User: The target is a heavy-metal-associated domain-containing protein from Verticiella, possibly just one domain of it, and the binder is an antibody Fv.

Target: MTTQSITLPVQGVTCGGCVATLQRVLGGLPGVASVAVEPASGRTEVRYDPARTDRSAMVQAVQDAGYDVA

Starting design: VH: QVQLVQSGAEVKKPGSSVKVSCKASGGTFSNNPISWVRQAPGQGLEWMGGIIAKFGLVNYAQKFQGRVTITADESTSTAYMELSSLRSEDTAVYYCARPEDDSSFVVNFGAIPLGIWGQGTTVTVSS VL: QSALTQPASVSASPGQSITISCTGTSSDVVFWDLVSWYQQHPGKAPKLLIFDVSKRPSGVSHRFSGSKSGNTASLTISGLQAEDEADYYCASPENANYKVFGTGTKVTVL

The predicted pose of the binder on its target:
Amino acid sequence: MTTQSITLPVQGVTCGGCVATLQRVLGGLPGVASVAVEPASGRTEVRYDPARTDRSAMVQAVQDAGYDVA
Amino acid sequence: QVQLVQSGAEVKKPGSSVKVSCKASGGTFSNNPISWVRQAPGQGLEWMGGIIAKFGLVNYAQKFQGRVTITADESTSTAYMELSSLRSEDTAVYYCARPEDDSSFVVNFGAIPLGIWGQGTTVTVSS
Amino acid sequence: QSALTQPASVSASPGQSITISCTGTSSDVVFWDLVSWYQQHPGKAPKLLIFDVSKRPSGVSHRFSGSKSGNTASLTISGLQAEDEADYYCASPENANYKVFGTGTKVTVL
């Protein structure tokens, strides 16, 4: 599998539990190889297989967990 | 320079538990992932799980789910791995490991390269 | 849990080059552009040699190089030296949450 990178500017990341939730939610998506969260900004870098997932699925997962994506 | 120093060798009976410690020094502890990797005699490396203490993020490999507990004490910069219901096949060297560089990003365990390793802790399970 | 398969052993004479393969059983459980490689001498902890397929950490000799093609990642050791005699392991994310190691390759310097 060849991965692509995308950056999601996640809003409302205000606590340690928020980081763990983002890691769990995005890391649980099929085809996601890496999730990196910058706690200070909510900037979330995802490496993924574009044949198995896409931005829309990632945004949906983040929103279902209660966070907005700018 | 970041170092990981592990607790000493242990001999255990089947059915008991072992708790191995991994003390970090010379770097940031709380926001860096600590992985646990074991190696049975003459065998390969096996990822068991890991913890990122600051964020309460703990993952276990499916094989060890239900028997392994990974914890950390931020005040002492120490991670712990406890394996319960020990069997003879749990005889192995247990390593803790972490990435070499600090980062402002929190990265989950799968992709993280393990640049710094503890010296290993030999656990022998025998009757 | 998916295995990454490596040859059990590889040998060559000093000065030669060797290549160690790391092959997955399925593309849905291996991310080939995130493969790392580890060296382990007997009785010692593993040492990171290569990450993200081909990147070397500081202090690792340029004799070690990595590549990928299809469902295979490769570690190449050029200019083989006696101290290269060790076990070598590849690793990959199974997914973002879990790491998987290869079966290991013993390198013997003849």
């Amino acid at each position: 599998m060849t991965t692509q990178s995308i950056t999601l500017p996640v809003q409302g990341v205000t606590c340690g539990g928020c980081v763990a939730t983002l890691q769990r939610v995005l890391g649980g998506l099929p085809g996601v190889a890496s999730v990196a969260v910058e706690p200070a900004s909510g900037r979330t870098e995802v490496r993924y297989d574009p044949a198995r997932t896409d931005r829309s699925a990632m945004v949906q997962a983040v929103q279902d967990a209660g966070y907005d994506v700018a | 320079q970041v170092q990981l120093v592990q607790s000493g060798a242990e001999v255990k009976k089947p059915g008991s538990s072992v708790k191995v410690s991994c003390k970090a020094s010379g770097g940031t502890f709380s926001n860096n992932p600590i992985s646990w990797v074991r190696q049975a005699p003459g065998q390969g490396l096996e990822w068991m799980g890991g913890i990122i203490a600051k964020f309460g993020l703990v993952n276990y490999a499916q094989k060890f789910q239900g028997r392994v507990t990974i914890t950390a004490d931020e005040s002492t910069s120490t991670a712990y791995m406890e394996l319960s219901s020990l069997r003879s096949e749990d005889t192995a060297v247990y390593y803790c490991a972490r990435p070499e560089d600090d980062s402002s990003f929190v990265v989950n365990f799968g992709a993280i390269p393990l640049g710094i390793w503890g010296q290993g802790t030999t656990v022998t399970v025998s009757s | 849990q998916s295995a990454l398969t490596q040859p059990a052993s590889v040998s060559a004479s000093p000065g030669q080059s060797i290549t160690i393969s790391c092959t997955g059983t399925s593309s849905d459980v291996v991310f080939w552009d995130l493969v790392s490689w580890y060296q382990q001498h007997p009785g010692k902890a593993p040492k990171l040699l290569i990450f993200d397929v081909s990147k070397r950490p500081s202090g690792v000799s340029h004799r070690f190089s990595g590549s990928k093609s299809g469902n295979t990642a490769s570690l190449t050791i050029s200019g083989l030296q006696a101290e290269d005699e060790a076990d070598y392991y590849c690793a990959s994310p199974e997914n973002a949450n879990y790491k998987v190691f290869g079966t290991g390759t013993k390198v013997t310097v003849l």

How does the antibody sit?

Expert: The heavy chain (HC) lays its CDR-H3 along the target's strand at S34 to E38, with backbone hydrogen bonds from HC V106 to V37 and HC N108 to V35. HC F55 and L57 rest on the helix spanning G16 to Q23. The light chain (LC) covers the target's N-terminus, G31 to S34, R47 and R52. Numbering is sequential along each chain. Every structure and effect here is computed, and none is measured.

User: Is the LC F31K+D33Y variant a tighter or a looser binder than the start?

Expert: Looser, by prediction. LC F31 packs against the target's G31, V32 and A33, while lysine finds no stable partner. Tyrosine touches T3 and R47 but gives up the aspartate's hydrogen bonds to T3 and salt bridge to R47. Either loss could be responsible.

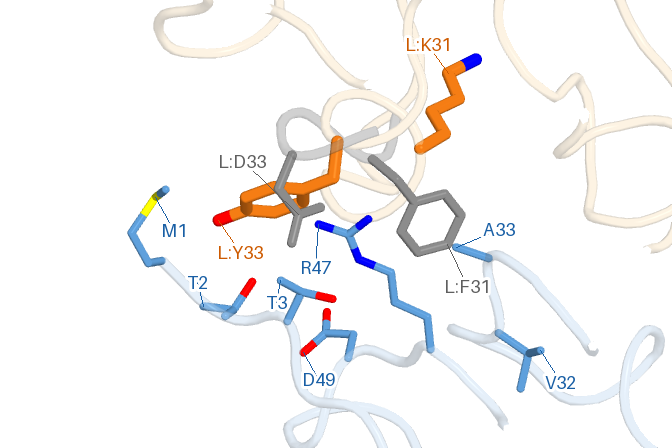
LC F31K+D33Y near the target's T3, A33 and R47, with old side chains gray, new ones orange and target residues blue. Throughout, dashed lines are the polar contacts of just the one model drawn; the discussion ignores those that don't recur across predictions.

User: Assume LC F31I+D33Y instead. Is binding predicted to drop?

Expert: Yes, it is predicted to drop. Isoleucine is nonpolar yet also misses the target's G31 to A33 patch, perhaps lacking the ring's reach. Tyrosine again forfeits the polar bonds, so the two effects remain entangled.

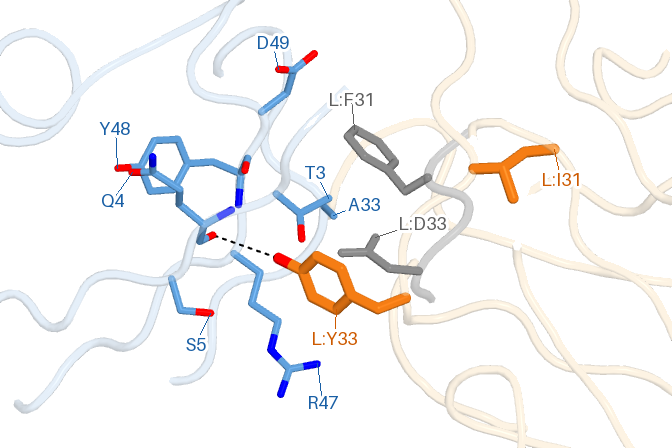
LC F31I+D33Y near the target's T3, A33 and R47.

User: Which way does HC F55P+N108S shift affinity?

Expert: Upward, in the prediction, making this the best design so far. Proline keeps the target's G16 and V19 and trades P39 for A20. Serine gives up Q23 but retains the backbone pairing with V35 and adds a hydrogen bond to that backbone. LC D28 also gains a salt bridge to R52. Compact residues may suit both sites, though neither mutation can take sole credit.

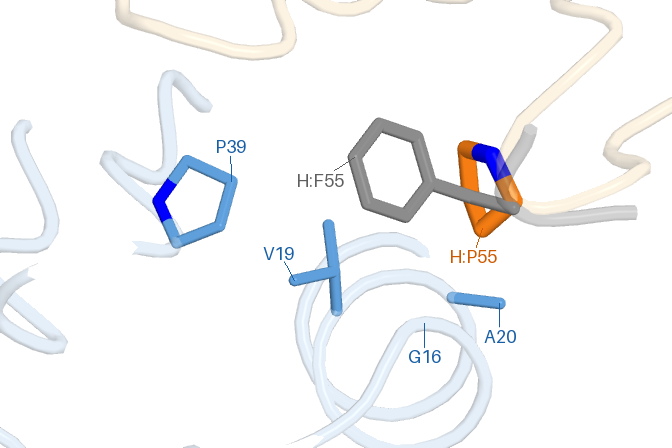
HC F55P beside the target's G16, V19, A20 and P39.

User: With those carried forward, is binding lower or higher after HC S108V+LC D33G?

Expert: Predicted binding is much lower, and no reliable bound structure emerges. Valine lacks the hydroxyl that bonds to the target's V35, and glycine has no side chain to offer T3. Removing polar anchors from both chains is a plausible cause.

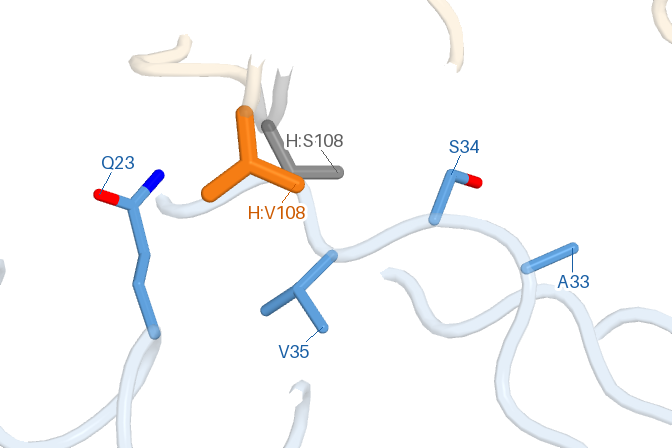
HC S108V near the target's Q23, S34 and V35.

User: Is HC V107L tighter or looser than the best design so far?

Expert: It is predicted to be looser. Valine sits against the target's A36, whereas leucine only grazes Q23, V35 and A36, and the LC D28 salt bridge disappears. A short side chain branched near the backbone probably fits this strand better.

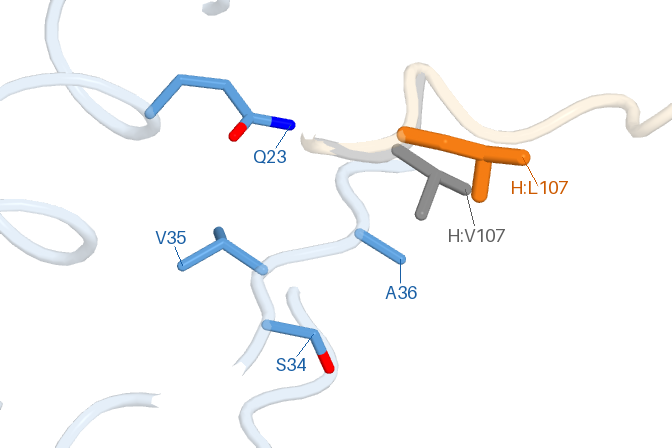
HC V107L near the target's Q23, V35 and A36.

User: Suppose we introduce HC F105T+LC L34F. Does binding drop?

Expert: Yes, a drop is predicted. HC F105 spreads over the target's A36, V37, E38, R43 and E45, but threonine reaches only A36 and V37, and HC S104 loses its hydrogen bond to E38. LC F34 adds S34 to the leucine's contacts with A33 and R47. The lost aromatic cover seems the likelier cause, although it is not isolated.

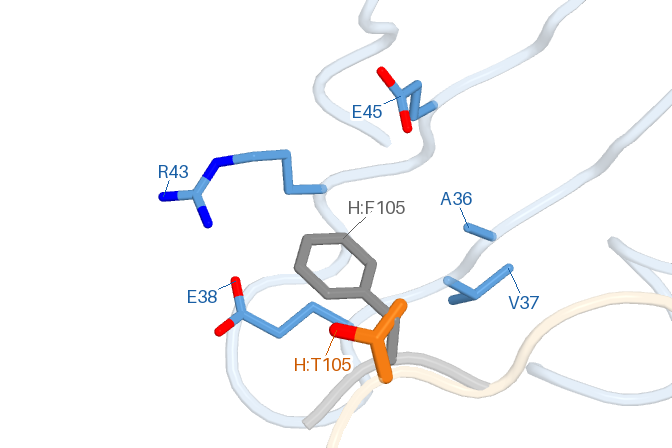
HC F105T beside the target's A36 to E38, R43 and E45.

User: In which direction does LC D28E+V30T move affinity?

Expert: Neither; predicted affinity is about unchanged, so the mutations are not kept. Glutamate preserves the salt bridge to the target's R52 while shedding the aspartate's other contacts there. Threonine, like valine, only brushes M1. Keeping the negative charge may be enough at this edge.

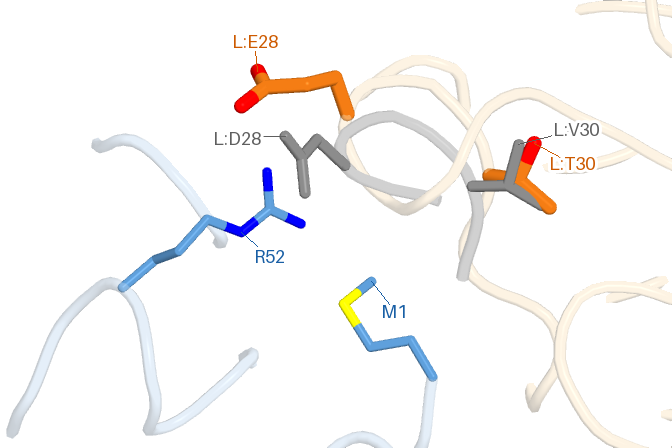
LC D28E+V30T near the target's M1 and R52.

User: Is binding lower or higher with HC S104F+V106S?

Expert: Far lower, by prediction. Phenylalanine loses the hydrogen bond to the target's E38 and settles nowhere. Serine at HC 106 keeps the backbone bond to Q23 but loses the valine's packing on V19 and P39 and its pairing with V37. HC F105 also leaves R43. Together, the mutations seem to loosen the loop's hold on the strand.

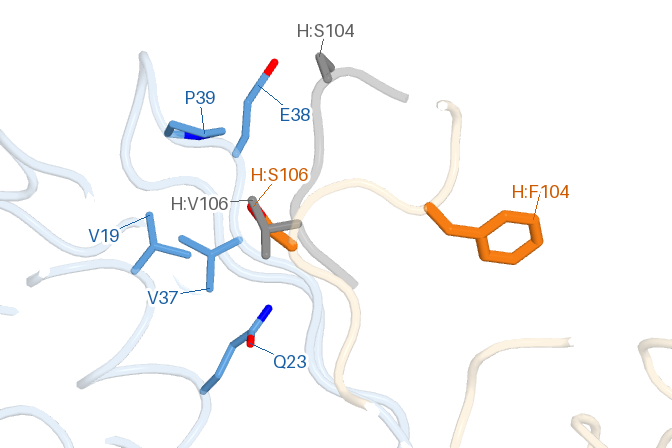
HC S104F+V106S near the target's V19, Q23 and V37 to P39.

User: Does HC V107I+S108N make a tighter or a looser binder?

Expert: A looser one is predicted. Isoleucine still meets the target's A36. Asparagine keeps the backbone pairing with V35 but lacks the serine's extra bond, and the LC D28 salt bridge goes. This hints that serine is preferred, though the bulkier isoleucine could contribute.

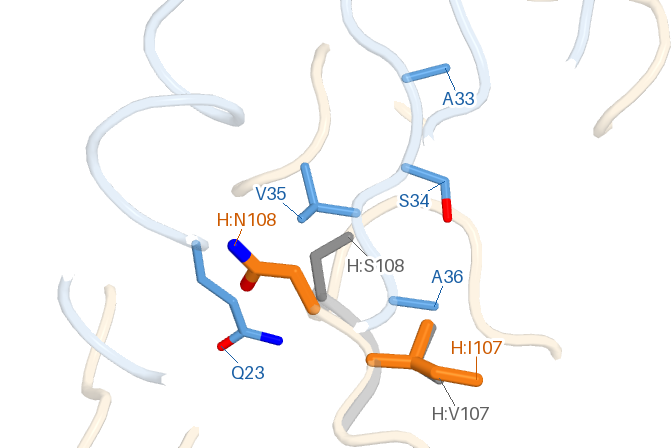
HC V107I+S108N near the target's S34, V35 and A36.

User: Assume HC P55K+V107A. Is a drop in binding expected?

Expert: Yes, it is expected to fall. Lysine keeps the target's V19 and bonds to Q23 but leaves G16 and A20. Alanine gains a backbone bond to Q23 and loses A36. HC S104 and F105 also lose contacts, suggesting a shifted fit that several new LC contacts cannot offset.

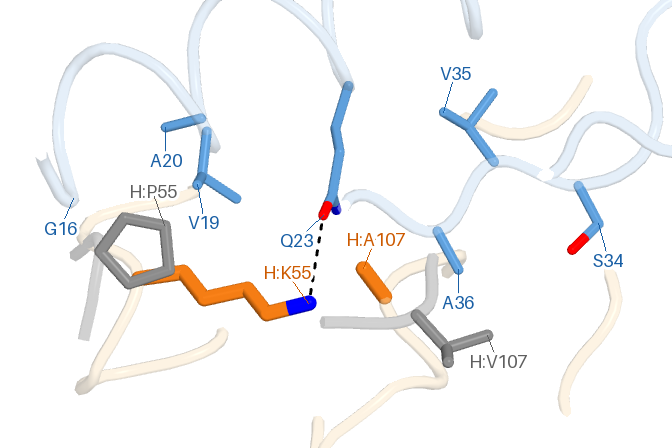
HC P55K+V107A near the target's G16, V19, A20, Q23 and A36.

User: Which way does HC L57F move affinity?

Expert: Up, in the model, and it becomes the best design so far. Phenylalanine meets the same target residues as leucine, A20 and Q23, while HC P55 picks up G17 and the LC D28 salt bridge is lost. The broader ring probably covers the helix more fully.

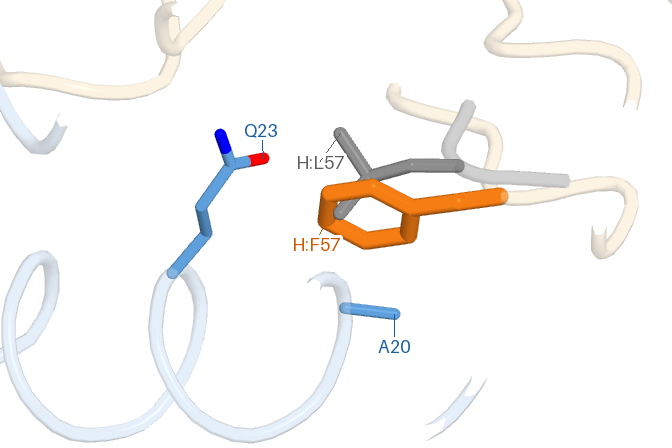
HC L57F beside the target's A20 and Q23.

User: Building on that, is binding lower or higher after HC S104N+LC A96I?

Expert: Predicted binding is higher, and both mutations join the best design so far. Asparagine stays against the target's E38 without the serine's hydrogen bond. Isoleucine gives up V32, including a backbone bond, and S34, but keeps A33 and reaches Q23 and G27. LC D28 regains its salt bridge and LC V30 meets T3. Nonpolar bulk between helix and strand may help, but the pair is only tested together.

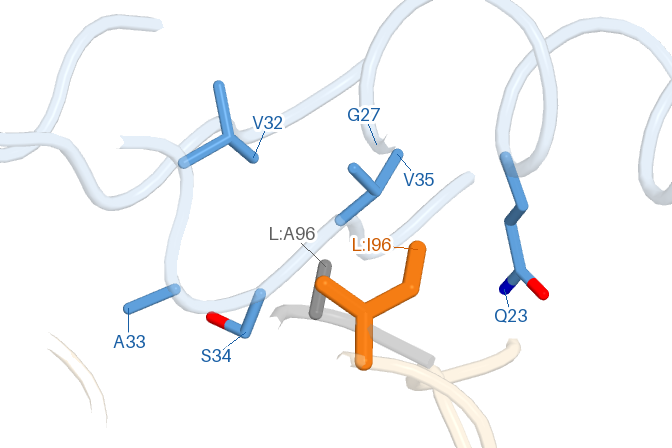
LC A96I near the target's Q23, G27 and V32 to V35.

User: Is HC S108W tighter or looser than that design?

Expert: Much looser, by prediction, with no dependable pose. Serine tucks against the backbone of the target's V35, where tryptophan probably cannot fit without prying the paired strands apart. This fits the poorer results for the variants that put valine or asparagine in its place.

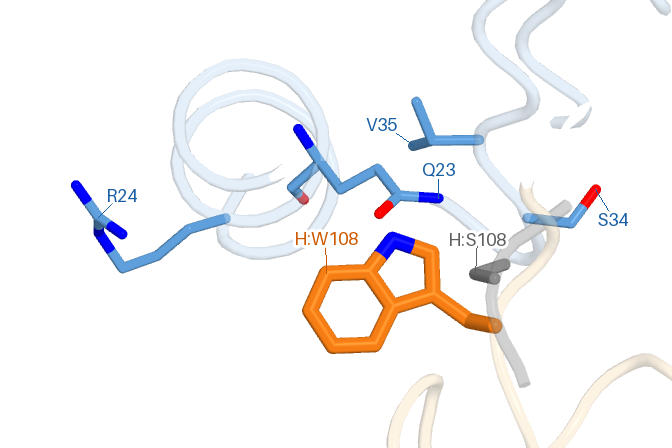
HC S108W near the target's Q23, R24, S34 and V35.

User: If HC V107T is introduced, does binding drop?

Expert: No, it is predicted to stay about level, and valine is retained. Threonine has nearly the same shape and lies against the target's A36 just as valine does. Shape appears to matter more than polarity here.

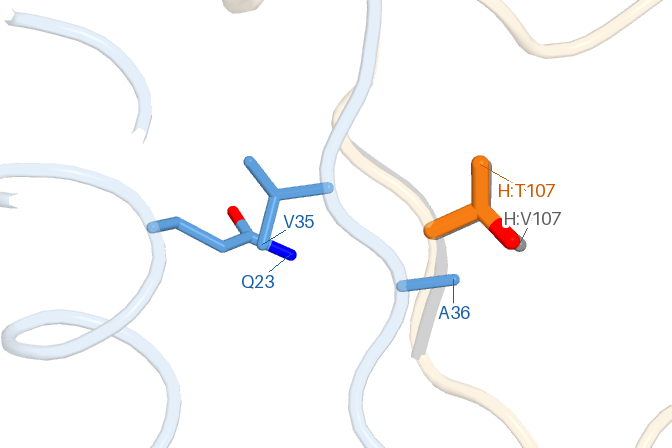
HC V107T near the target's Q23, V35 and A36.

User: In which direction does LC V30N shift affinity?

Expert: Downward, the prediction says. In the best design so far, LC V30 nestles against the target's T3, G31 and A33, whereas asparagine touches only M1. That packing probably now matters, unlike the glancing contact present when threonine is tried here.

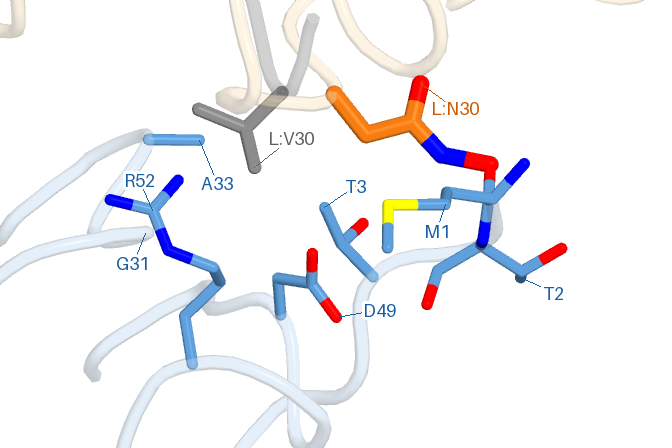
LC V30N near the target's M1, T3, G31 and A33.

User: Is binding lower or higher after HC F105P+LC F31N?

Expert: It is predicted to be far lower, and the model cannot place the antibody with confidence. The mutations remove one ring from the target's A36 to E38 and R43, and another from A33. Proline may also distort CDR-H3 beside its strand pairing. Their separate shares are unknown.

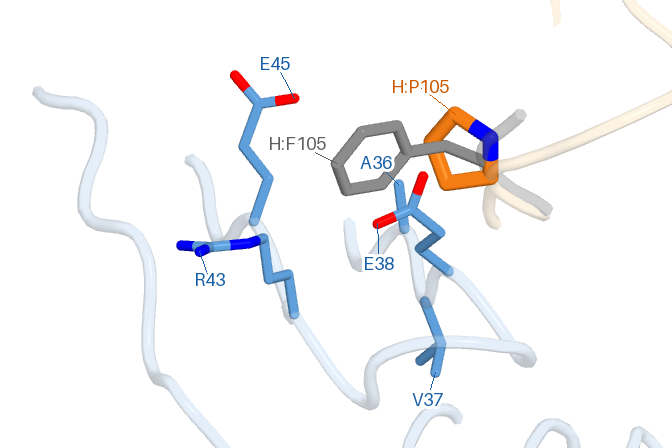
HC F105P near the target's A36 to E38, R43 and E45.

User: Which design is best overall?

Expert: The one carrying HC F55P+L57F+S104N+N108S and LC A96I. It is predicted to bind far better than the start, with a confidently modelled interface.

Final design: VH: QVQLVQSGAEVKKPGSSVKVSCKASGGTFSNNPISWVRQAPGQGLEWMGGIIAKPGFVNYAQKFQGRVTITADESTSTAYMELSSLRSEDTAVYYCARPEDDSNFVVSFGAIPLGIWGQGTTVTVSS VL: QSALTQPASVSASPGQSITISCTGTSSDVVFWDLVSWYQQHPGKAPKLLIFDVSKRPSGVSHRFSGSKSGNTASLTISGLQAEDEADYYCASPENINYKVFGTGTKVTVL

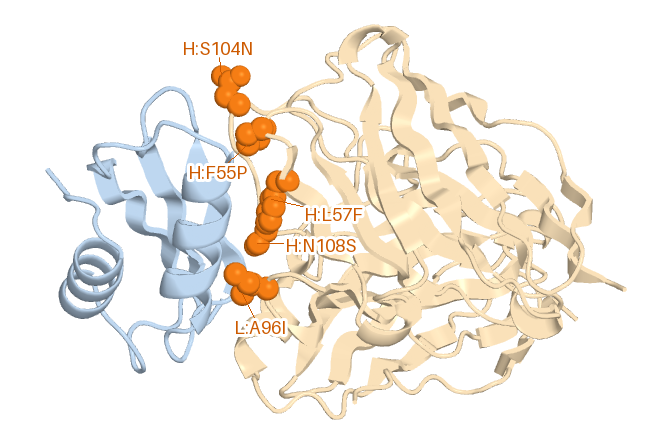
The whole final complex, with the target pale blue, the binder pale orange and the side chains that differ from the start as orange spheres.

User: What does this target want from a binder?

Expert: The predictions favor a CDR-H3 paired closely with the target's V35 to V37 strand. That means an aromatic at HC 105 over A36 to E38 and R43, valine at HC 106 against V19 and P39, valine or threonine at HC 107, and a small serine at HC 108 bonding to V35. A small polar residue at HC 104 suits E38.

On the target's helix, they favor compact proline at HC 55, phenylalanine at HC 57 and isoleucine at LC 96. Around T3 and A33, they favor keeping LC V30, F31 and D33, with acidic residues at LC 28 and 52 facing R52 and R47. Many of these preferences rest on paired mutations. The clearest come from single ones: choose the ring at HC 57, and avoid bulk at HC 108, leucine at HC 107 and asparagine at LC 30.